# Editing a nanobody against an ApaG domain

The target is an ApaG domain-containing protein from Verrucomicrobiota, and the sequence used here may be just one domain of it.

Target sequence: MASVTGPTPLVLANVQPTGKELPGLRVTVDKVVHHRDVNFPPETPHAFVYFLTISNLSQETVKLLGRKWIIRAPDGTIEIVEGDGIVGETPTLPPGEKFSYNSYHLAGGPLTAEGSFHGTTQSGERIYTRIPVFALTPPSDPS

Starting nanobody (VHH): EVQLVESGGGLVQAGGSLRLSCVASGITLNSPLLAWYRQPPGNERDWVATIGNDNTDYADSVKGRFTVSRDNAKNTLYLQMNSLEPEDTATYYCWDYLRDIWGQGTLVTVSS

Here is the predicted structure of the unmutated complex.
């Protein structure tokens, strides 16, 4: 398992989530699958397909409105990706409900990813939940 | 039986537009990564664009001119090609990464 080095991503001022972290709103990184294809761009020959589940284990009904991603390279380079919606949707999750999705990231080499999803409760309170840090690491070639 | 079938290719003048379609049958086109590739005459296959569930990526040579999209109700992947150049002449293929299946291709010819 690759080590993550560098500053803790959620302490950087320009990447701090807004609102209140909602206890019980949880993100799991279910699976990350690597693929390499000679037809992918030479600078980003790796594709990482990731599968996430957002589980509402709180007592609040939550409407998820957007995401912020922090992608780190080993040299300390940071890419921040943020936008409205989650896979083009703003799902509403009553207590006990889940939302699962997958997508991809093209990469030139090993990276780490983390971030947050944000939204509102039924009363309009702004909330977020953290995406746990996970690796986007190509498999090692023993030869 | 699982197939991807491209259509919409043809002869177009430089500066013109075409919309390519890729229709899936035998599967729901729900892959986390779908792509368009092209093979210019006498050359190797080049990547054009990818689309996931919340992101798109484009080769530099087509950024701003081409737009990839998907329509779940029609089980179809699209490539809108604007401001076509003779260098865009190629057979265009769609690809479902998850299932590793390709379409048969549709020819686009851009004349000057």
């Amino acid at each position: 398992m690759a080590s993550v080095t560098g500053p803790t991503p959620l302490v950087l001022a320009n990447v701090q989530p807004t609102g209140k972290e909602l206890p019980g709103l949880r993100v799991t990184v279910d699976k990350v699958v690597h693929h390499r294809d000679v037809n992918f761009p030479p600078e980003t020959p790796h594709a990482f397909v990731y599968f996430l589940t957002i589980s509402n284990l709180s007592q609040e009904t939550v409407k998820l409105l957007g995401r912020k991603w922090i992608i780190r390279a080993p040299d300390g380079t940071i890419e921040i990706v943020e936008g409205d919606g989650i896979v083009g949707e703003t799902p509403t999750l009553p207590p006990g409900e889940k939302f699962s999705y997958n997508s991809y990231h093209l990469a030139g080499g090993p990276l780490t990813a983390e971030g947050s999803f944000h939204g509102t409760t039924q009363s309009g309170e702004r909330i977020y939940t953290r995406i746990p840090v996970f690796a986007l690491t190509p498999p090692s070639d023993p030869s | 039986e699982v197939q991807l079938v491209e259509s919409g290719g043809g002869l177009v003048q430089a500066g013109g537009s075409l919309r390519l379609s890729c229709v899936a049958s035998g599967i729901t086109l729900n892959s986390p990564l779908l792509a368009w590739y092209r093979q210019p005459p006498g050359n190797e296959r080049d990547w054009v664009a990818t689309i996931g569930n919340d992101n798109t990526d484009y080769a530099d040579s087509v950024k701003g001119r081409f737009t990839v999209s998907r329509d779940n109700a029609k089980n179809t992947l699209y490539l809108q090609m604007n401001s076509l150049e003779p260098e865009d002449t190629a057979t265009y293929y769609c690809w479902d990464y998850l299932r590793d299946i390709w379409g048969q291709g549709t020819l686009v010819t851009v004349s000057s």

Numbering runs sequentially along each chain, without an antibody scheme. The site spans several target strands and their neighbouring loops. The nanobody's CDR2 loop lies against the target strand from Asn102 to Leu106 and reaches Val87. CDR1 meets target Val49, Asn102 and Tyr104, CDR3 meets His35 and Val49, and the framework rests on Asn39 and Pro41.

Every structure and binding outcome here comes from prediction, and none is measured. Each mutant makes one edit to the parent, the best nanobody so far, and an edit is carried forward only if it improves predicted binding.

## 1. Histidine in place of Gly52

Gly52, in the binder's CDR2, only grazes target Ser103 and Tyr104. Binding is computed to be weaker with histidine. The mutant has no reliable pose, but a ring may be hard to fit where there was no side chain.

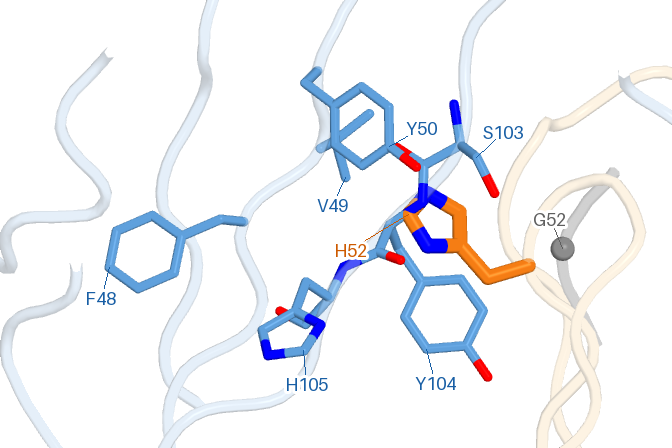
Histidine (orange) in place of Gly52 (gray), overlaid on the parent's pose, with target residues including Tyr50, Ser103 and Tyr104 in blue. Here and below, any dashes link polar atoms that lie close in one sampled model; the text goes by what most predictions agree on, which may be fewer bonds.

## 2. Alanine in place of Gly52

This edit adds just a methyl group to the glycine beside target Ser103 and Tyr104. If it is made, the parent is predicted to remain the better binder. The new contacts are uncertain. Space may be tight, or the loop may need backbone angles that only glycine adopts easily.

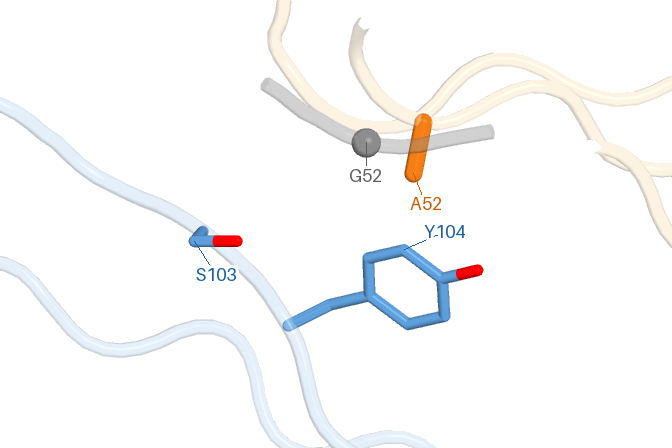
Alanine in place of Gly52, with target Ser103 and Tyr104.

## 3. Lysine in place of Pro32

Pro32, in CDR1, rests against target Val49 and Asn102. For the lysine mutant, predicted affinity declines. No dependable pose emerges, though a long, charged chain seems a poor substitute for a compact ring against valine.

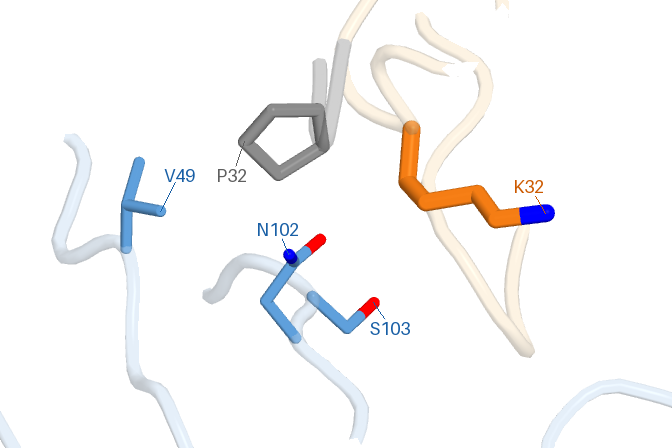
Lysine in place of Pro32, overlaid on the parent's pose, with target Val49, Asn102 and Ser103.

## 4. Threonine in place of Pro32

Threonine is closer in size to the proline lying on target Val49 and Asn102. The calculation gives weaker binding and leaves the pose unresolved. Since both replacements fall short, proline's rigidity may help shape CDR1.

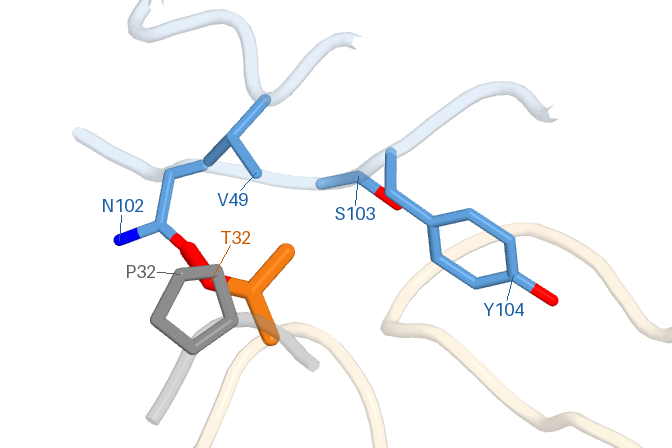
Threonine in place of Pro32, with target Val49 and Asn102 to Tyr104.

## 5. Phenylalanine in place of Gly52

A nonpolar ring replaces the glycine that skims target Ser103 and Tyr104. The parent is expected to outperform this mutant. Without a trustworthy pose, crowding and backbone strain both remain possible causes.

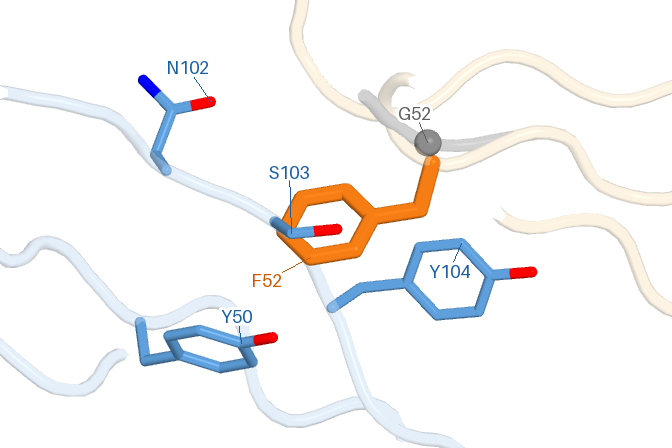
Phenylalanine in place of Gly52, overlaid on the parent's pose, with target Tyr50 and Asn102 to Tyr104.

## 6. Methionine in place of Asp54

Asp54, in CDR2, touches target Val87 and hydrogen-bonds to Ser103. With methionine, modelled affinity falls. Its placement is unclear, but a thioether probably cannot replace the carboxylate's hydrogen bonding.

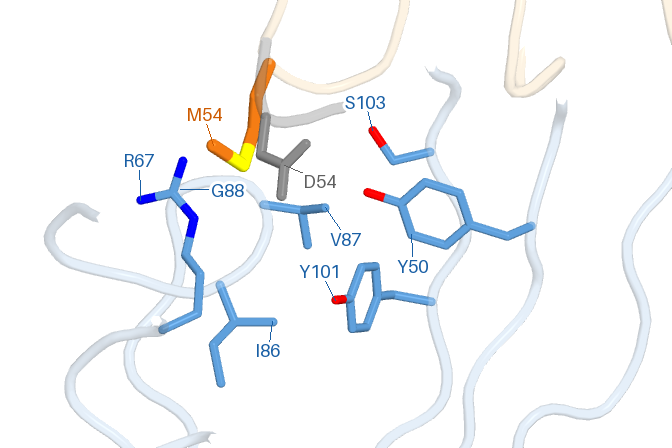
Methionine in place of Asp54, with target residues including Arg67, Val87 and Ser103.

## 7. Methionine in place of Gly52

This edit puts a flexible chain where glycine brushes target Ser103 and Tyr104. Weaker binding is computed, with no settled pose. Small, aromatic and flexible replacements all lose ground, which suggests that having no side chain is what matters here.

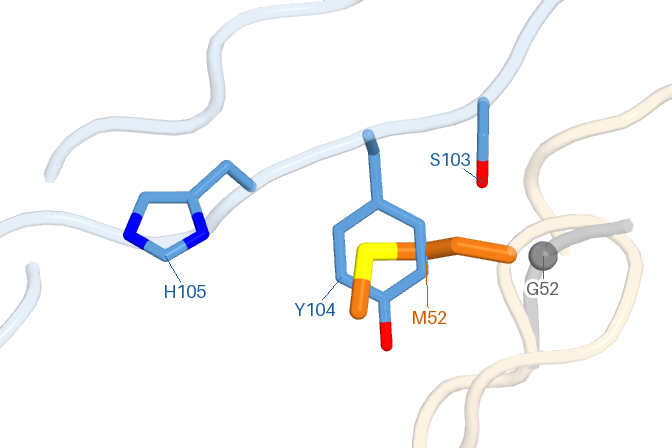
Methionine in place of Gly52, overlaid on the parent's pose, with target Ser103, Tyr104 and His105.

## 8. Valine in place of Leu33

Leu33, in CDR1, leans on target Tyr104. If valine goes in, the parent keeps its predicted lead. The mutant cannot be placed reliably, but the shorter side chain may fill the space beside the tyrosine less well.

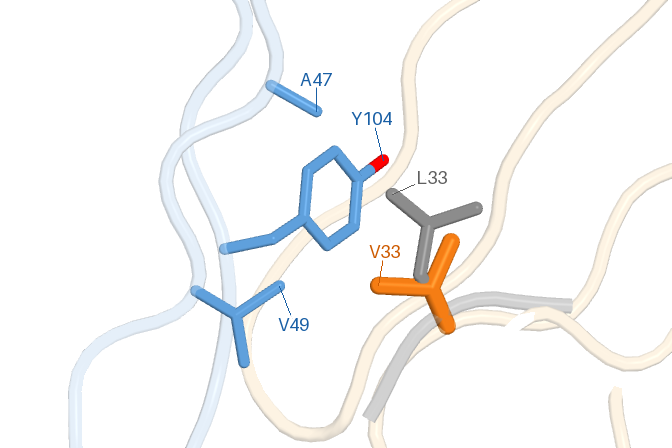
Valine in place of Leu33, with target Ala47, Val49 and Tyr104.

## 9. Asparagine in place of Tyr97

Tyr97, in CDR3, sits against target His35 and Val49. For this mutant, predicted affinity drops. Its contacts are unresolved, though a small amide would plausibly cover less of this patch than an aromatic ring.

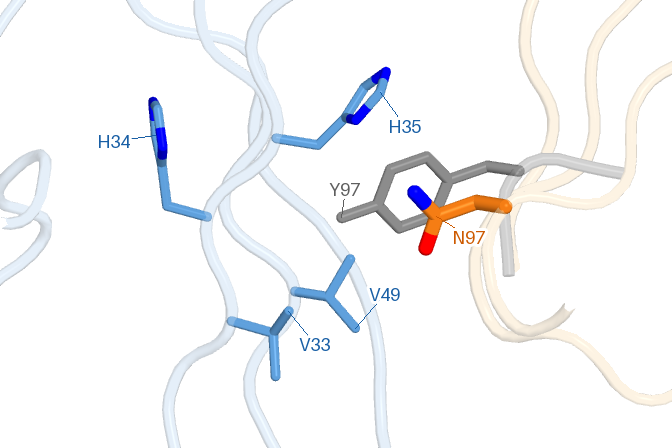
Asparagine in place of Tyr97, with target Val33, His34, His35 and Val49.

## 10. Phenylalanine in place of Leu33

A larger, aromatic side chain replaces the leucine on target Tyr104. Computed binding is about the same, so the parent keeps leucine. The pose is too uncertain to show whether the ring finds new partners.

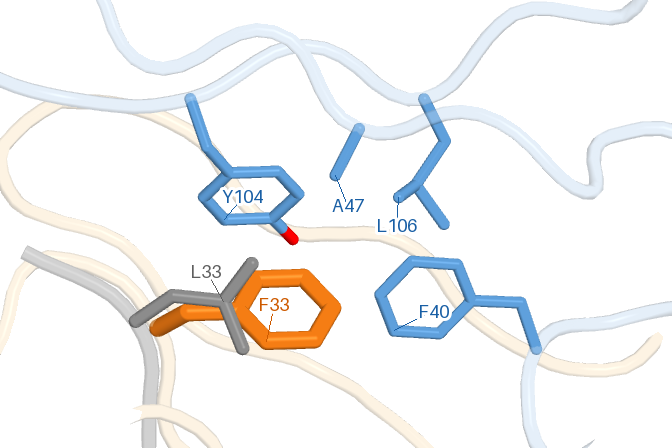
Phenylalanine in place of Leu33, with target Phe40, Ala47, Tyr104 and Leu106.

## 11. Leucine in place of Asp57

Asp57, in CDR2, hydrogen-bonds to target Tyr104 and lies against both it and Leu106. Given leucine, the mutant is expected to trail the parent. There is no firm pose, but losing a side chain that can hydrogen-bond may outweigh any added nonpolar contact.

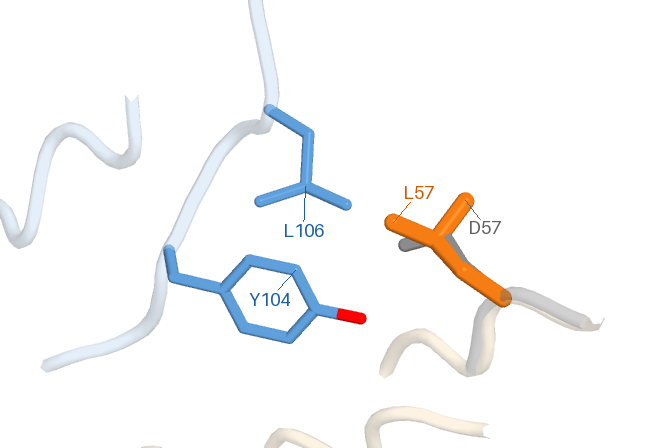
Leucine in place of Asp57, overlaid on the parent's pose, with target Tyr104 and Leu106.

## 12. Glutamine in place of Asp57

A longer, neutral amide replaces the carboxylate at target Tyr104 and Leu106. Predicted affinity improves greatly, and this mutant becomes the parent.

Gln57 hydrogen-bonds through its backbone to target Tyr104, while its side chain lies on Leu106 and bonds to that residue's backbone. Glutamine reaches farther than aspartate and can donate hydrogen bonds as well as accept them, which probably suits this exposed stretch of strand.

The wider interface shifts too. Binder Leu33 now meets target Phe40, binder Trp47 meets Leu106, and binder Tyr37 bonds to the backbone of Asn39. In exchange, binder Asp54 leaves target Val87, binder Tyr97 leaves Val49, and binder Asn55 loses its bond to Ser103. Some of the gain may come from this resettling.

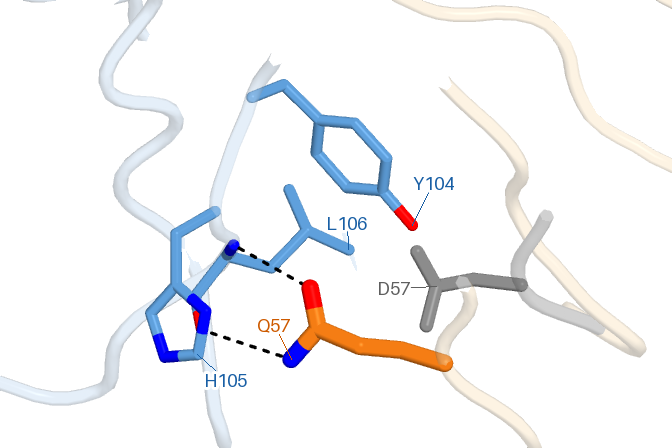
Glutamine in place of Asp57, with target Tyr104, His105 and Leu106.

## 13. Asparagine in place of Tyr97, alongside Gln57

In the new parent, Tyr97 hydrogen-bonds to target His35 and nestles among His35, Asp37 and Phe40. Much weaker binding is computed for asparagine, with no credible pose. The edit is costly in both parents, suggesting that the ring's reach and broad surface matter.

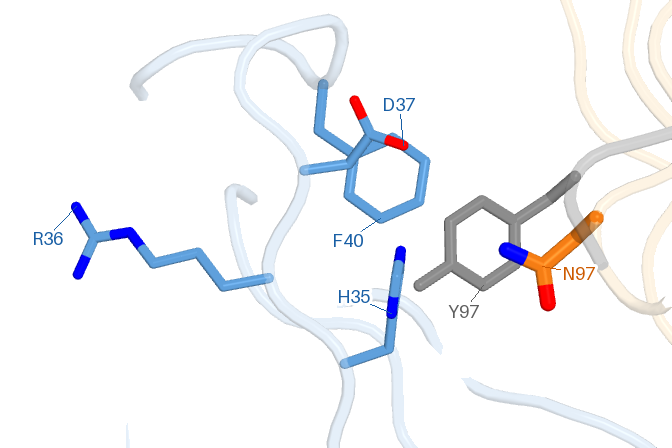
Asparagine in place of Tyr97, with target His35, Arg36, Asp37 and Phe40.

## 14. Serine in place of Asn53

Asn53, in CDR2, rests on target Val87, and their backbones hydrogen-bond. Its backbone also bonds to target Ser103, and its amide to both the side chain and backbone of Asn102. If serine replaces it, the parent is predicted to bind far better. The mutant's geometry is uncertain, but a short hydroxyl probably cannot reproduce the amide's bonds.

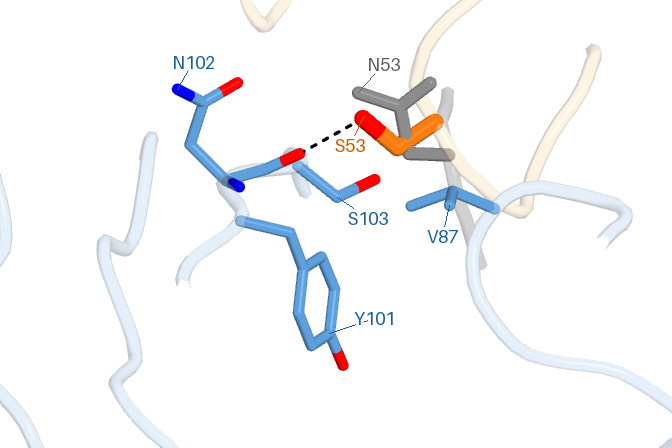
Serine in place of Asn53, with target Val87 and Tyr101 to Ser103.

## 15. Asparagine in place of Thr50

Thr50, in CDR2, bonds to target Tyr104 through both backbone and hydroxyl, and presses against Tyr104 and Leu106. For the asparagine mutant, modelled affinity declines sharply, and the pose is in doubt. Polarity alone seems insufficient, perhaps because threonine supplies a hydroxyl and a nonpolar methyl in one compact shape.

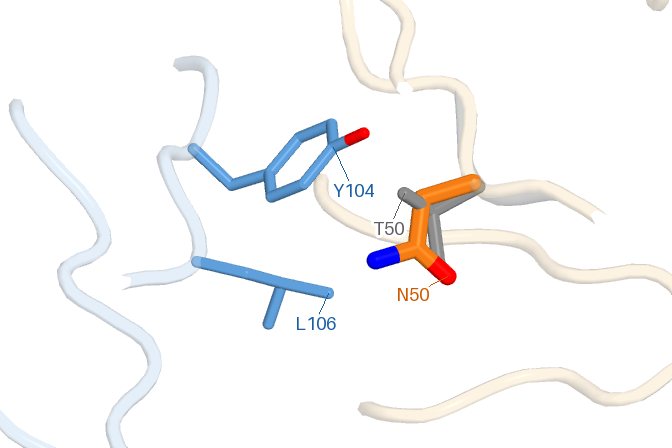
Asparagine in place of Thr50, overlaid on the parent's pose, with target Tyr104 and Leu106.

## 16. Valine in place of Ile51

Ile51, in CDR2, makes only glancing contact with target Tyr104. Tighter binding is computed for valine, so Val51 joins Gln57 in the parent. Valine touches the tyrosine just as lightly, and the contacts do not explain the gain.

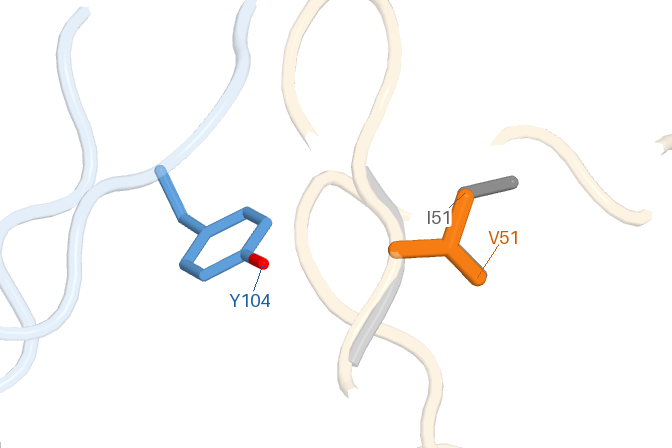
Valine in place of Ile51, with target Tyr104.

## 17. Phenylalanine in place of Leu33, alongside Val51 and Gln57

Leu33 now lies against target Phe40 as well as Tyr104. With phenylalanine, the mutant is predicted to outperform the parent by a wide margin, and the edit is kept.

Phe33 holds both contacts and adds target Ala47, probably filling this largely nonpolar space more completely. The gain comes even though binder Pro32 parts from target Ser103, binder Thr50 parts from Leu106, and binder Tyr97 loses its hydrogen bond to His35. The same edit makes little difference in mutant 10, so its value apparently depends on Gln57, Val51 or both.

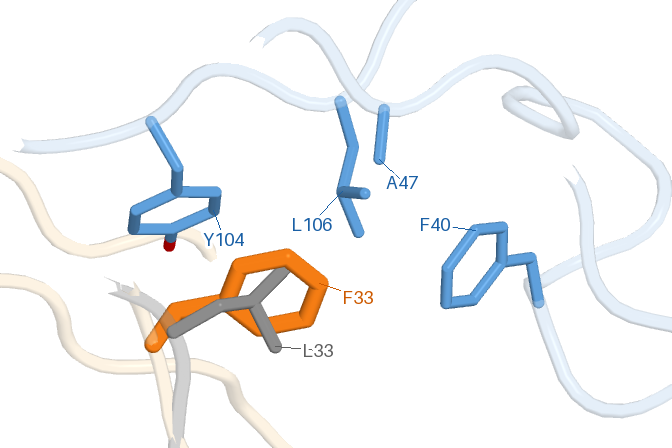
Phenylalanine in place of Leu33, with target Phe40, Ala47, Tyr104 and Leu106.

## 18. Phenylalanine in place of Asp54

In this parent, Asp54 sits among target Tyr50, Arg67, Trp69 and Tyr101. Its carboxylate hydrogen-bonds to Tyr50, Trp69, Tyr101 and Ser103, and its backbone to Arg67 and Ser103. For the phenylalanine mutant, predicted affinity falls steeply, and no convincing pose is found. The pocket is rich in aromatic residues, but they offer hydrogen-bond donors, which probably explains why neither phenylalanine nor methionine suits this position.

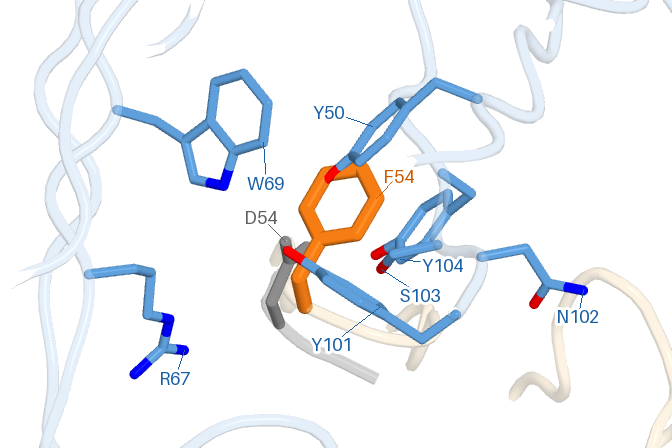
Phenylalanine in place of Asp54, overlaid on the parent's pose, with target residues including Tyr50, Arg67, Trp69, Tyr101 and Ser103.

## What this target wants from a binder

The best design is mutant 17, which carries Phe33, Val51 and Gln57. It is predicted to bind far better than the starting nanobody, and its interface is modelled with confidence.

Final nanobody: EVQLVESGGGLVQAGGSLRLSCVASGITLNSPFLAWYRQPPGNERDWVATVGNDNTQYADSVKGRFTVSRDNAKNTLYLQMNSLEPEDTATYYCWDYLRDIWGQGTLVTVSS

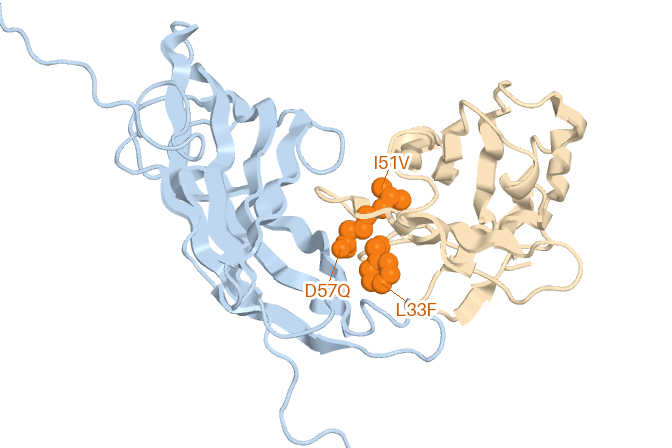
The final complex, with the target pale blue, the binder pale orange, and the edited side chains Phe33, Val51 and Gln57 as orange spheres.

The predictions favor a polar CDR2 that hydrogen-bonds along the target strand from Tyr101 to Leu106. On the binder, that means a compact hydroxyl at position 50, amides at 53 and 57, and a carboxylate at 54, supported by the untested Asn55. Glycine is preferred at 52, and valine over isoleucine at 51.

Around this core they favor rings: binder Pro32 against target Val49 and Asn102, binder Phe33 among Phe40, Ala47 and Tyr104, and binder Tyr97 against His35 and Phe40. Binder Tyr37, Trp47, Trp95 and Trp102 cover the target loop from Asp37 to Pro41, although no edit tests them.

The predictions argue against adding a side chain at binder position 52, replacing proline at 32, shrinking 33, 53 or 97, putting asparagine at 50, or making 54 or 57 nonpolar. They favor phenylalanine over leucine at 33 only in the parent that already carries Val51 and Gln57.